# Fitting a minibinder to the charged and nonpolar surfaces of dynein regulatory complex protein 8

The site on mouse dynein regulatory complex protein 8 poses a mixed chemical problem. A nonpolar surface rich in methionine, leucine and phenylalanine is bordered by a run of glutamates and by a patch where arginines mingle with acidic residues. A binder has to cover the greasy part while living with charges of both signs.

Target sequence: MAEERDAEGTEALIAELHKKIKDAFEVFDHESNNTVDVREIGTIIRSLGCCPTEGELHDFIAEIEEEEPTGYIRFEKFIPVMTRALVERRYRPAAEDILLRAFEVLDPAKRGFLTKDELVKYMTEEGEPFSQEEMEEMLSAAIDPESNTINYRDYITMMVVDEN

The starting design is a helical minibinder of 76 residues: DRRERRAQRAAQREARAGSMTEREIALDLIADYAFAYQDRLIVAVLQNPSVTEDERARLREARREGRPEWLPYLNR

Predicted complex (target, then binder):
């Protein structure tokens, strides 16, 4: 039988969430005045395990900006909107199997891997091409150094944050 | 600016949505997840207490400009 969560347990979980949000925000509050450059908001949101689209990110920023934008975001505006997004699971990433199917489109033989050369070719020559710098960042995490391939089930596991 | 490039990429996807191939859709999804993961990694680097404030300032600027100068710090 499932037991109903009490109000004290819910309050403690929210307090834990607020601490995580504050810790992530503080990384970019270099003047220690509870503000961050608006350009960092996407990085903060993603660091908390979210995967918003750029359109969703644009709408999020519109909720937290001052009526006359200053280029900076105040923590007091950020925390209630970010807390609600996390509680409602608004920006949770898609299931692992959706991302697996995307890799299998690129690997129709279903070998379970892409070579480094294949991934570089696909990401830089098809769709919206990666810059050299974007490709270097991706490869740093995606490559298995022993095989020089991308075992994409392993890579998916690294990229996808577990749901609570 | 990395954020500006990501926004331009998203706008181009919207403009082409009705003509995108299955491969292009797959590549876009993979790219979005890769970018989110890299943001988690850079925040972990910036939270490392052995990284100085001067280093943090440089790394934030480099990341904003798309330069992956933060990668060596993963081993620190």

All structures and outcomes here come from computation, and none has been checked by experiment. Each mutant is made from the best design so far, called the template, and compared with it.

## 1. Glutamate in place of Arg6

With glutamate in place of Arg6, in the binder's first helix, predicted affinity is higher. The arginine sits close to target Arg46, positive against positive. Glutamate forms a salt bridge with that residue and also lies against target Glu54 and Leu57. Turning a repulsion into an attraction is the likely source of the gain, which comes even though binder Arg2 loses its salt bridge to target Glu137 in this model. The mutant becomes the template.

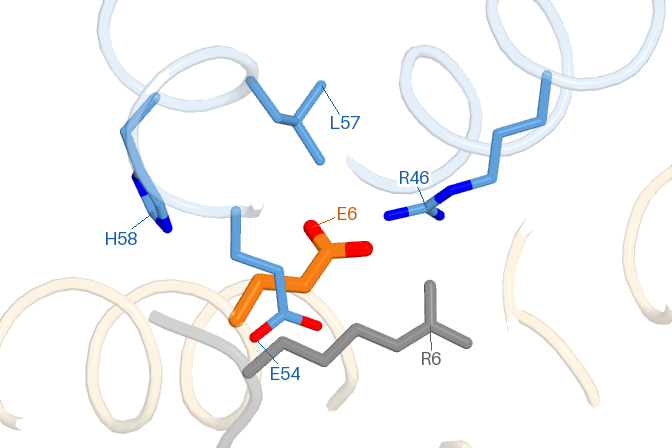
Glutamate (orange) in place of binder Arg6 (gray), with target Arg46, Glu54, Leu57 and His58 in blue. Only one of the repeated predictions is pictured each time, with dashes for its possible hydrogen bonds; the discussion ignores those that don't recur across predictions.

## 2. Glutamine in place of Tyr33

Glutamine in place of Tyr33, midway along the second helix, comes out ahead in the prediction. The tyrosine touches target Cys51, Pro93, Ala94, Leu99, Met159 and Val160. Glutamine reaches only Pro93, Ala94 and Leu99, but preserves the hydrogen bond to the Ala94 backbone. Elsewhere, binder Arg3 gains a salt bridge to target Glu54. A smaller footprint does not itself explain the improvement; perhaps the slimmer, flexible side chain lets the helix settle more comfortably. The mutation is carried forward.

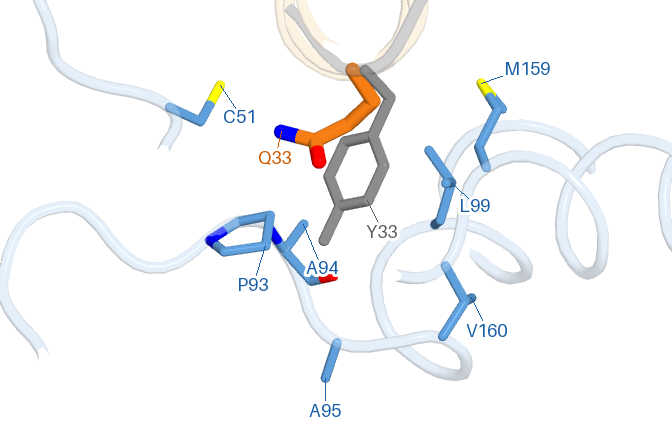
Glutamine in place of binder Tyr33, among target residues including Pro93, Ala94, Leu99 and Met159.

## 3. Tyrosine in place of Arg63

Predicted affinity rises with tyrosine in place of Arg63, in the third helix. The arginine makes a salt bridge to target Glu137, whereas the ring only grazes that residue and target Thr43, so the local contacts offer little explanation. The benefit may be indirect: binder Gln33 now meets target Met159 and hydrogen-bonds to its backbone. Tyr63 joins Glu6 and Gln33 in the template.

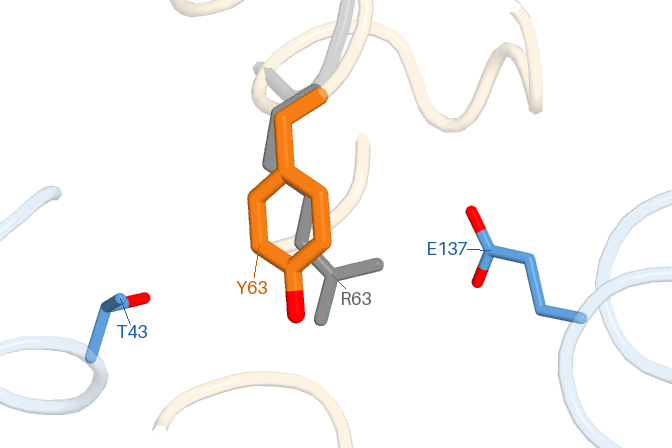
Tyrosine in place of binder Arg63, with target Thr43 and Glu137.

## 4. Valine in place of Tyr37

Valine in place of Tyr37 leaves predicted affinity about the same. From the second helix, the tyrosine rests against target Ala141, Met158 and Met159. The much shorter valine loses Ala141 but still reaches the methionines, which suggests that a modest nonpolar group does most of what is needed here. The template keeps its tyrosine.

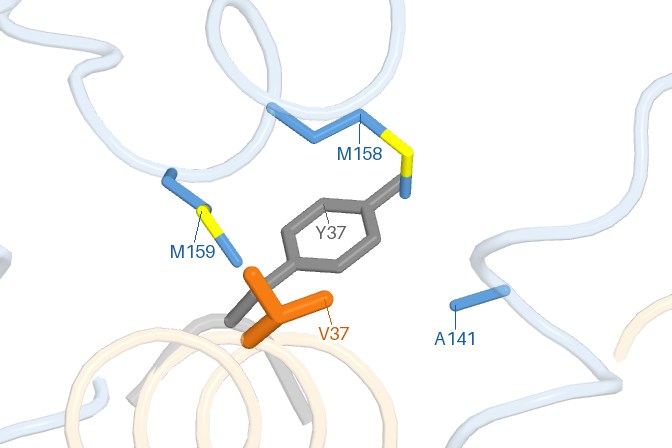
Valine in place of binder Tyr37, beside target Ala141, Met158 and Met159.

## 5. Leucine in place of Asp39

The mutant with leucine in place of Asp39 comes out far behind in the prediction. Either side chain at this second-helix position lies against target Thr43 and Arg46, but only aspartate can pair with the arginine's charge. Leucine probably leaves that charge partly covered and poorly compensated. The first helix is affected too, as binder Arg3 trades target Glu54 for Glu40 and comes close to the like charge of target Arg39. Asp39 stays.

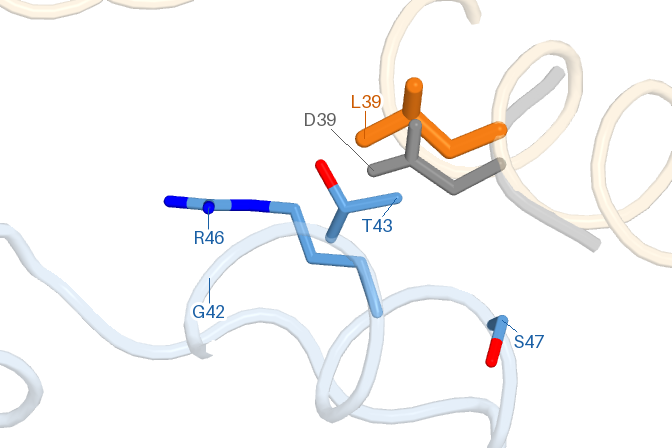
Leucine in place of binder Asp39, with target Gly42, Thr43, Arg46 and Ser47.

## 6. Glutamine in place of Glu22

Glutamine in place of Glu22, near the start of the second helix, ties with the template in the prediction. Both residues lean on target Val105, and the glutamate has no salt bridge with the target to lose. Its charge appears to contribute little, and the template is unchanged.

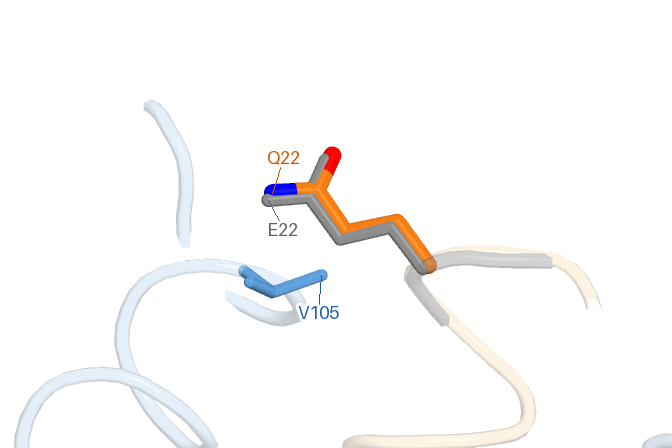
Glutamine in place of binder Glu22, next to target Val105.

## 7. Aspartate in place of Glu4

Predicted affinity holds steady with aspartate in place of Glu4. The glutamate, in the first helix, has no consistent contact with the target, while aspartate forms a salt bridge to target Arg39. An ion pair must repay the cost of taking water away from both charges, and this one may only break even. The mutation is not kept.

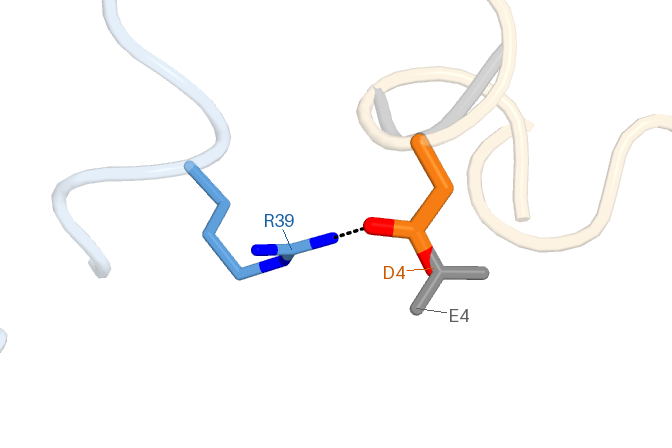
Aspartate in place of binder Glu4, with target Arg39.

## 8. Leucine in place of Ile30

Leucine in place of Ile30 makes no appreciable difference to the prediction. This second-helix position faces target Ala102 and Phe103, and both isomers make those contacts. The nonpolar patch seems indifferent to where a side chain of this size branches. Isoleucine remains in the template.

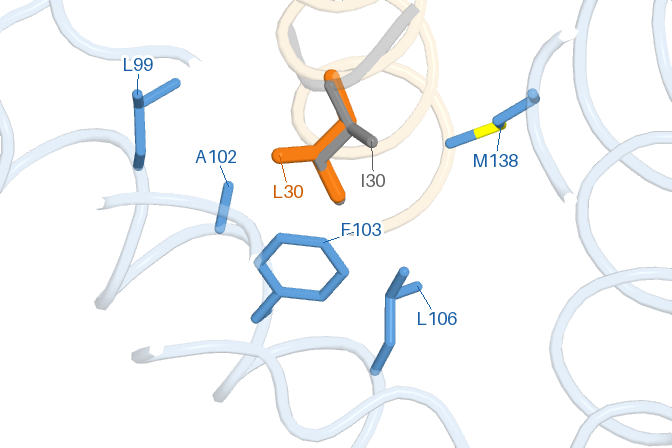
Leucine in place of binder Ile30, amid target Leu99, Ala102, Phe103, Leu106 and Met138.

## 9. Tyrosine in place of Gln33

With tyrosine in place of Gln33, restoring the starting residue, predicted affinity is lower. The template's glutamine touches target Leu99 and Met159 and hydrogen-bonds to the Met159 backbone. Tyrosine bonds to the backbone of target Ala94 instead and spreads onto Cys51, Pro93 and Val160. Meanwhile binder Arg40 loses touch with target Val161, and binder Arg64 loses its salt bridge to target Asp37.

The result agrees with mutant 2, and suggests that the ring's broader contact comes at some cost to the overall fit. Glutamine is retained.

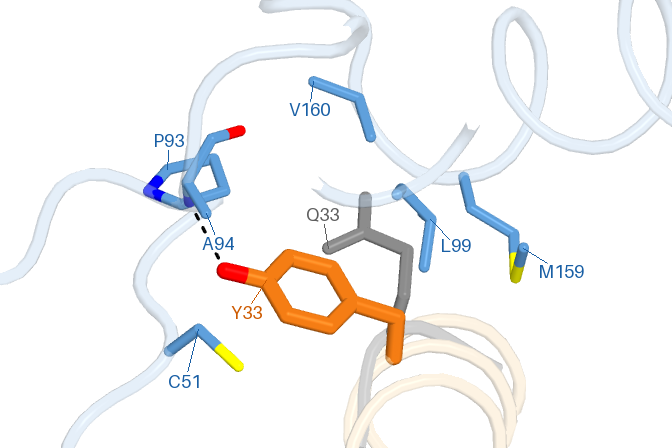
Tyrosine in place of binder Gln33, with target Cys51, Pro93, Ala94, Leu99, Met159 and Val160.

## 10. Leucine in place of Tyr37

Leucine in place of Tyr37 comes out level in the prediction. It keeps the tyrosine's contact with target Met158 and gives up Ala141 and Met159. Taken with the valine mutant, this implies that neither the ring nor its hydroxyl is essential; all three residues share nonpolar contact with Met158. The template stands.

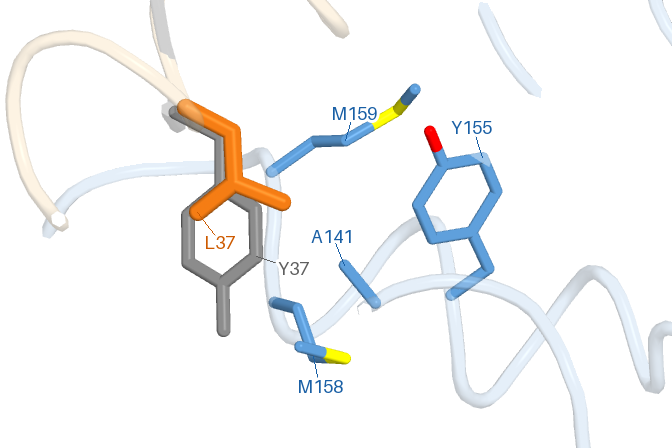
Leucine in place of binder Tyr37, near target Ala141, Tyr155, Met158 and Met159.

## 11. Phenylalanine in place of Gln12

Predicted affinity is essentially unchanged by phenylalanine in place of Gln12, in the first helix. Glutamine lies against Glu128 in a target loop, and the ring extends that contact to the neighboring Gly127. A glycine and a glutamate offer little hydrophobic surface, which may be why the aromatic group earns nothing. It is not adopted.

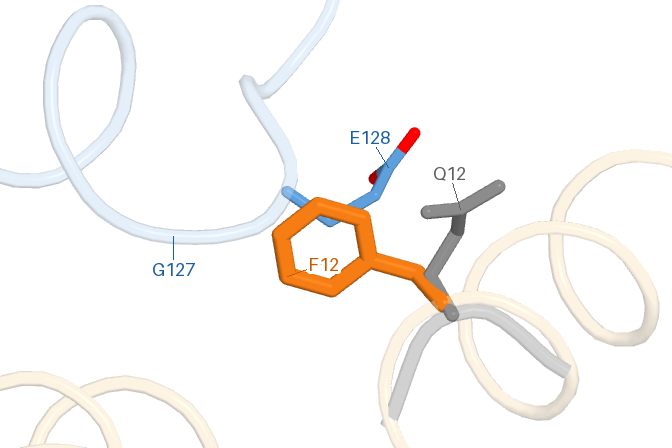
Phenylalanine in place of binder Gln12, alongside target Gly127 and Glu128.

## 12. Valine in place of Arg2

Predicted affinity is much lower with valine in place of Arg2. In the template, this arginine at the start of the first helix forms a salt bridge with target Glu137. Valine, short and uncharged, finds no lasting contact, and binder Arg3 also loses its bridge to target Glu54.

Mutant 1 improved despite losing the Glu137 pairing, so that bridge alone may not account for the drop. More plausibly, this whole end of the helix loosens, perhaps helped by valine's poor helix propensity. Arg2 stays.

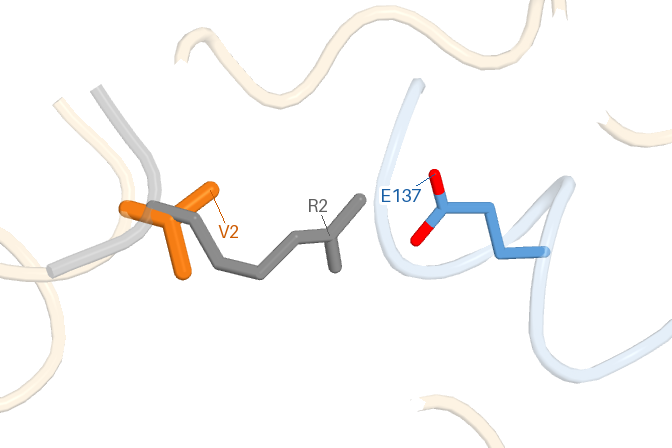
Valine in place of binder Arg2, with target Glu137.

## 13. Tyrosine in place of Leu27

Tyrosine in place of Leu27, in the second helix, falls behind the template in the prediction. Leucine nestles against target Leu106, Tyr122 and Glu126. Tyrosine leaves Leu106 and Tyr122 for Met123 and Gly127, and hydrogen-bonds to the target backbone at Glu126 and Gly127. Those new bonds apparently fail to make up for the lost hydrophobic fit, and the template keeps leucine.

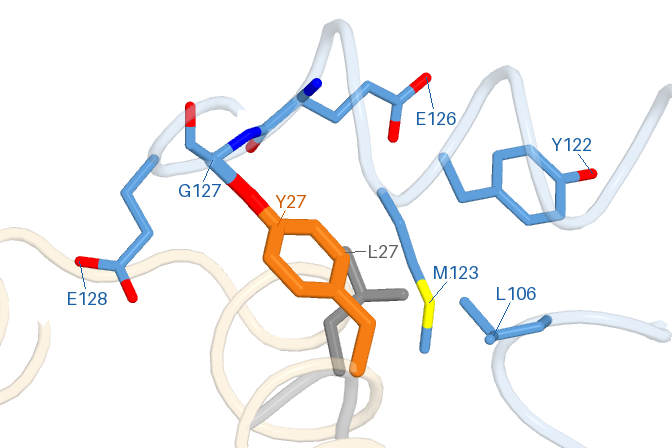
Tyrosine in place of binder Leu27, among target residues including Leu106, Tyr122, Met123, Glu126 and Gly127.

## 14. Tryptophan in place of Phe35

Putting tryptophan in place of Phe35 lowers predicted affinity. The phenylalanine projects from the second helix onto target Phe130 and Glu134, while tryptophan keeps only Glu134. The larger indole probably cannot take up the same position against the target's aromatic ring. Binder Gln33 also comes away from target Met159. The mutation is dropped.

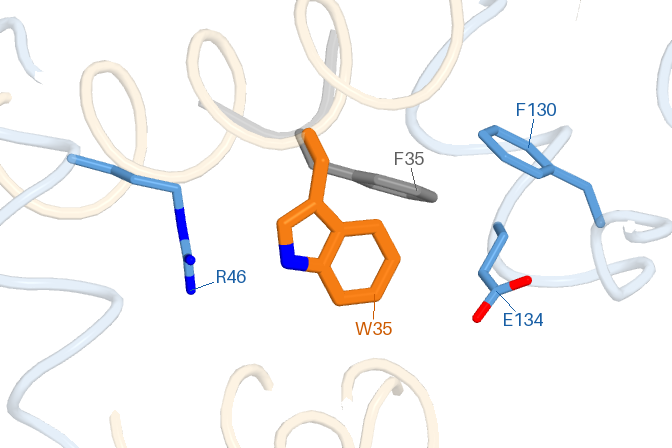
Tryptophan in place of binder Phe35, with target Arg46, Phe130 and Glu134.

## 15. Lysine in place of Arg23

Lysine in place of Arg23 gives about the same predicted affinity. The arginine, early in the second helix, touches target Val105 and forms a salt bridge with Glu126. Lysine does neither, lying instead against target Leu106 and Tyr122. Either the new packing offsets the lost ion pair or that pair is worth little. The template retains arginine.

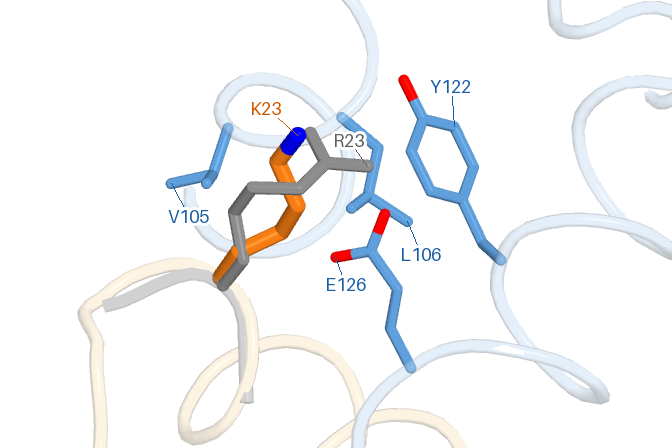
Lysine in place of binder Arg23, beside target Val105, Leu106, Tyr122 and Glu126.

## 16. Arginine in place of Gln12

The mutant with arginine in place of Gln12 is neither ahead nor behind in the prediction. Arginine preserves the contact with target Glu128 and adds a salt bridge to it, while binder Arg5 loses a hydrogen bond to the backbone of target Pro129. With amide, aromatic and basic side chains all faring alike, position 12 looks permissive. Glutamine stays.

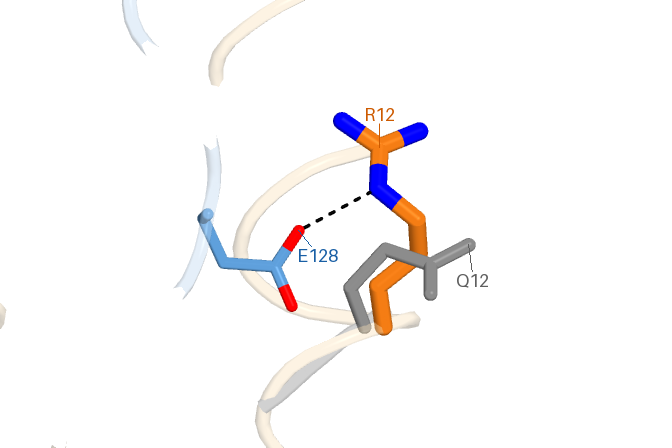
Arginine in place of binder Gln12, next to target Glu128.

## 17. Isoleucine in place of Leu27

Isoleucine in place of Leu27 matches the template in predicted affinity. It holds on to target Leu106, Tyr122 and Glu126 and adds Met123. Tyrosine also reaches Met123 but loses Leu106 and Tyr122, so the comparison points to those latter contacts as the useful ones. With nothing gained, leucine remains.

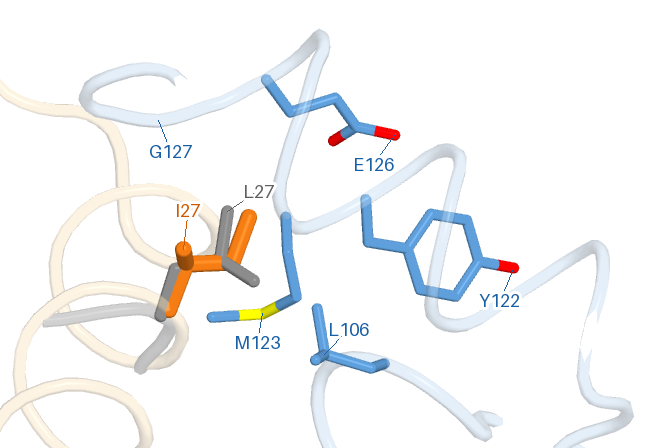
Isoleucine in place of binder Leu27, with target Leu106, Tyr122, Met123, Glu126 and Gly127.

## 18. Aspartate in place of Glu22

With aspartate in place of Glu22, the prediction is much the same. The shorter side chain only brushes target Val105, on which glutamate rests. Together with the glutamine mutant, this suggests that neither charge nor reach matters much here. The mutation is not carried forward.

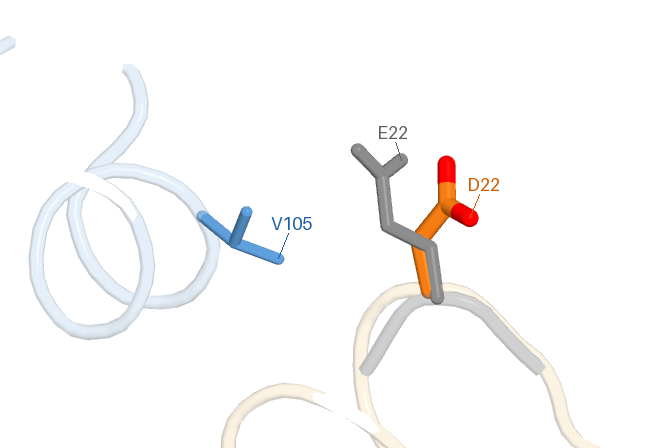
Aspartate in place of binder Glu22, near target Val105.

## 19. Threonine in place of Pro68

Threonine in place of Pro68, in the loop before the fourth helix, has no clear effect on predicted affinity. Proline sits against target Glu133 and Glu136. Threonine keeps these contacts, reaches Glu137 and hydrogen-bonds to Glu136. The new bond may simply replace one to water, or be offset by a more flexible loop. Proline is kept.

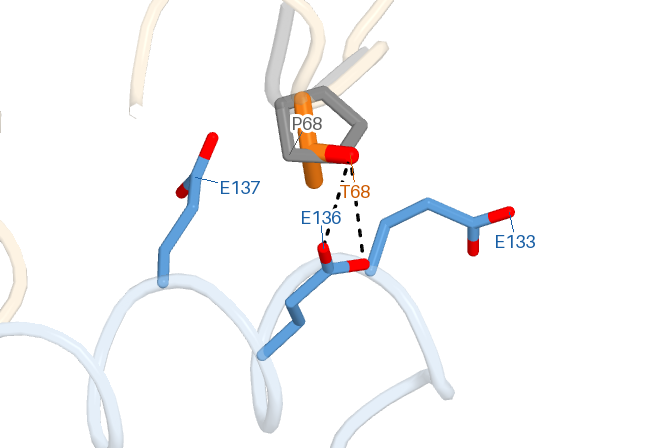
Threonine in place of binder Pro68, with target Glu133, Glu136 and Glu137.

## What this target wants from a binder

The best design is mutant 3, carrying glutamate in place of Arg6, glutamine in place of Tyr33 and tyrosine in place of Arg63. Its predicted affinity is far higher than that of the starting design, and its interface is modelled with confidence.

Its sequence: DRREREAQRAAQREARAGSMTEREIALDLIADQAFAYQDRLIVAVLQNPSVTEDERARLREAYREGRPEWLPYLNR

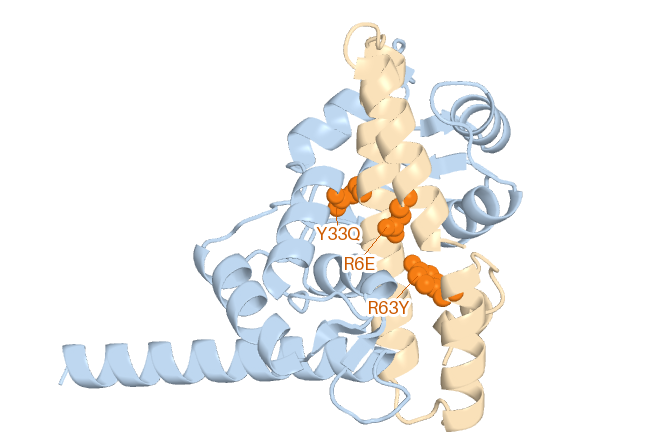
The whole final complex, with the target in pale blue, the binder in pale orange and the side chains of binder Glu6, Gln33 and Tyr63 as orange spheres.

The predictions favor negative charge around target Arg46, supplied by binder Glu6 and Asp39. Toward the target's glutamates they favor an arginine-rich first helix, notably Arg2 facing target Glu137. The neighboring bridge from binder Arg3 to target Glu54 disappears in both of the largest losses, although no mutant tests it directly.

Along the second helix, the predictions favor fit over bulk. Binder position 27 suits leucine or isoleucine against target Leu106 and Tyr122, and position 30 takes either against target Ala102 and Phe103. Position 35 prefers phenylalanine against target Phe130, position 33 prefers glutamine to tyrosine, and position 37 accepts tyrosine, valine or leucine against target Met158. In the third helix, tyrosine is preferred to arginine at 63, for reasons the contacts leave unclear.

Binder positions 4, 12, 22, 23 and 68 tolerate the mutations tried, and extra salt bridges or hydrogen bonds there bring no predicted gain. What the predictions advise against is placing a positive charge beside target Arg46, exchanging binder Asp39 or Arg2 for a nonpolar residue, and putting larger aromatic side chains at binder positions 27, 33 and 35.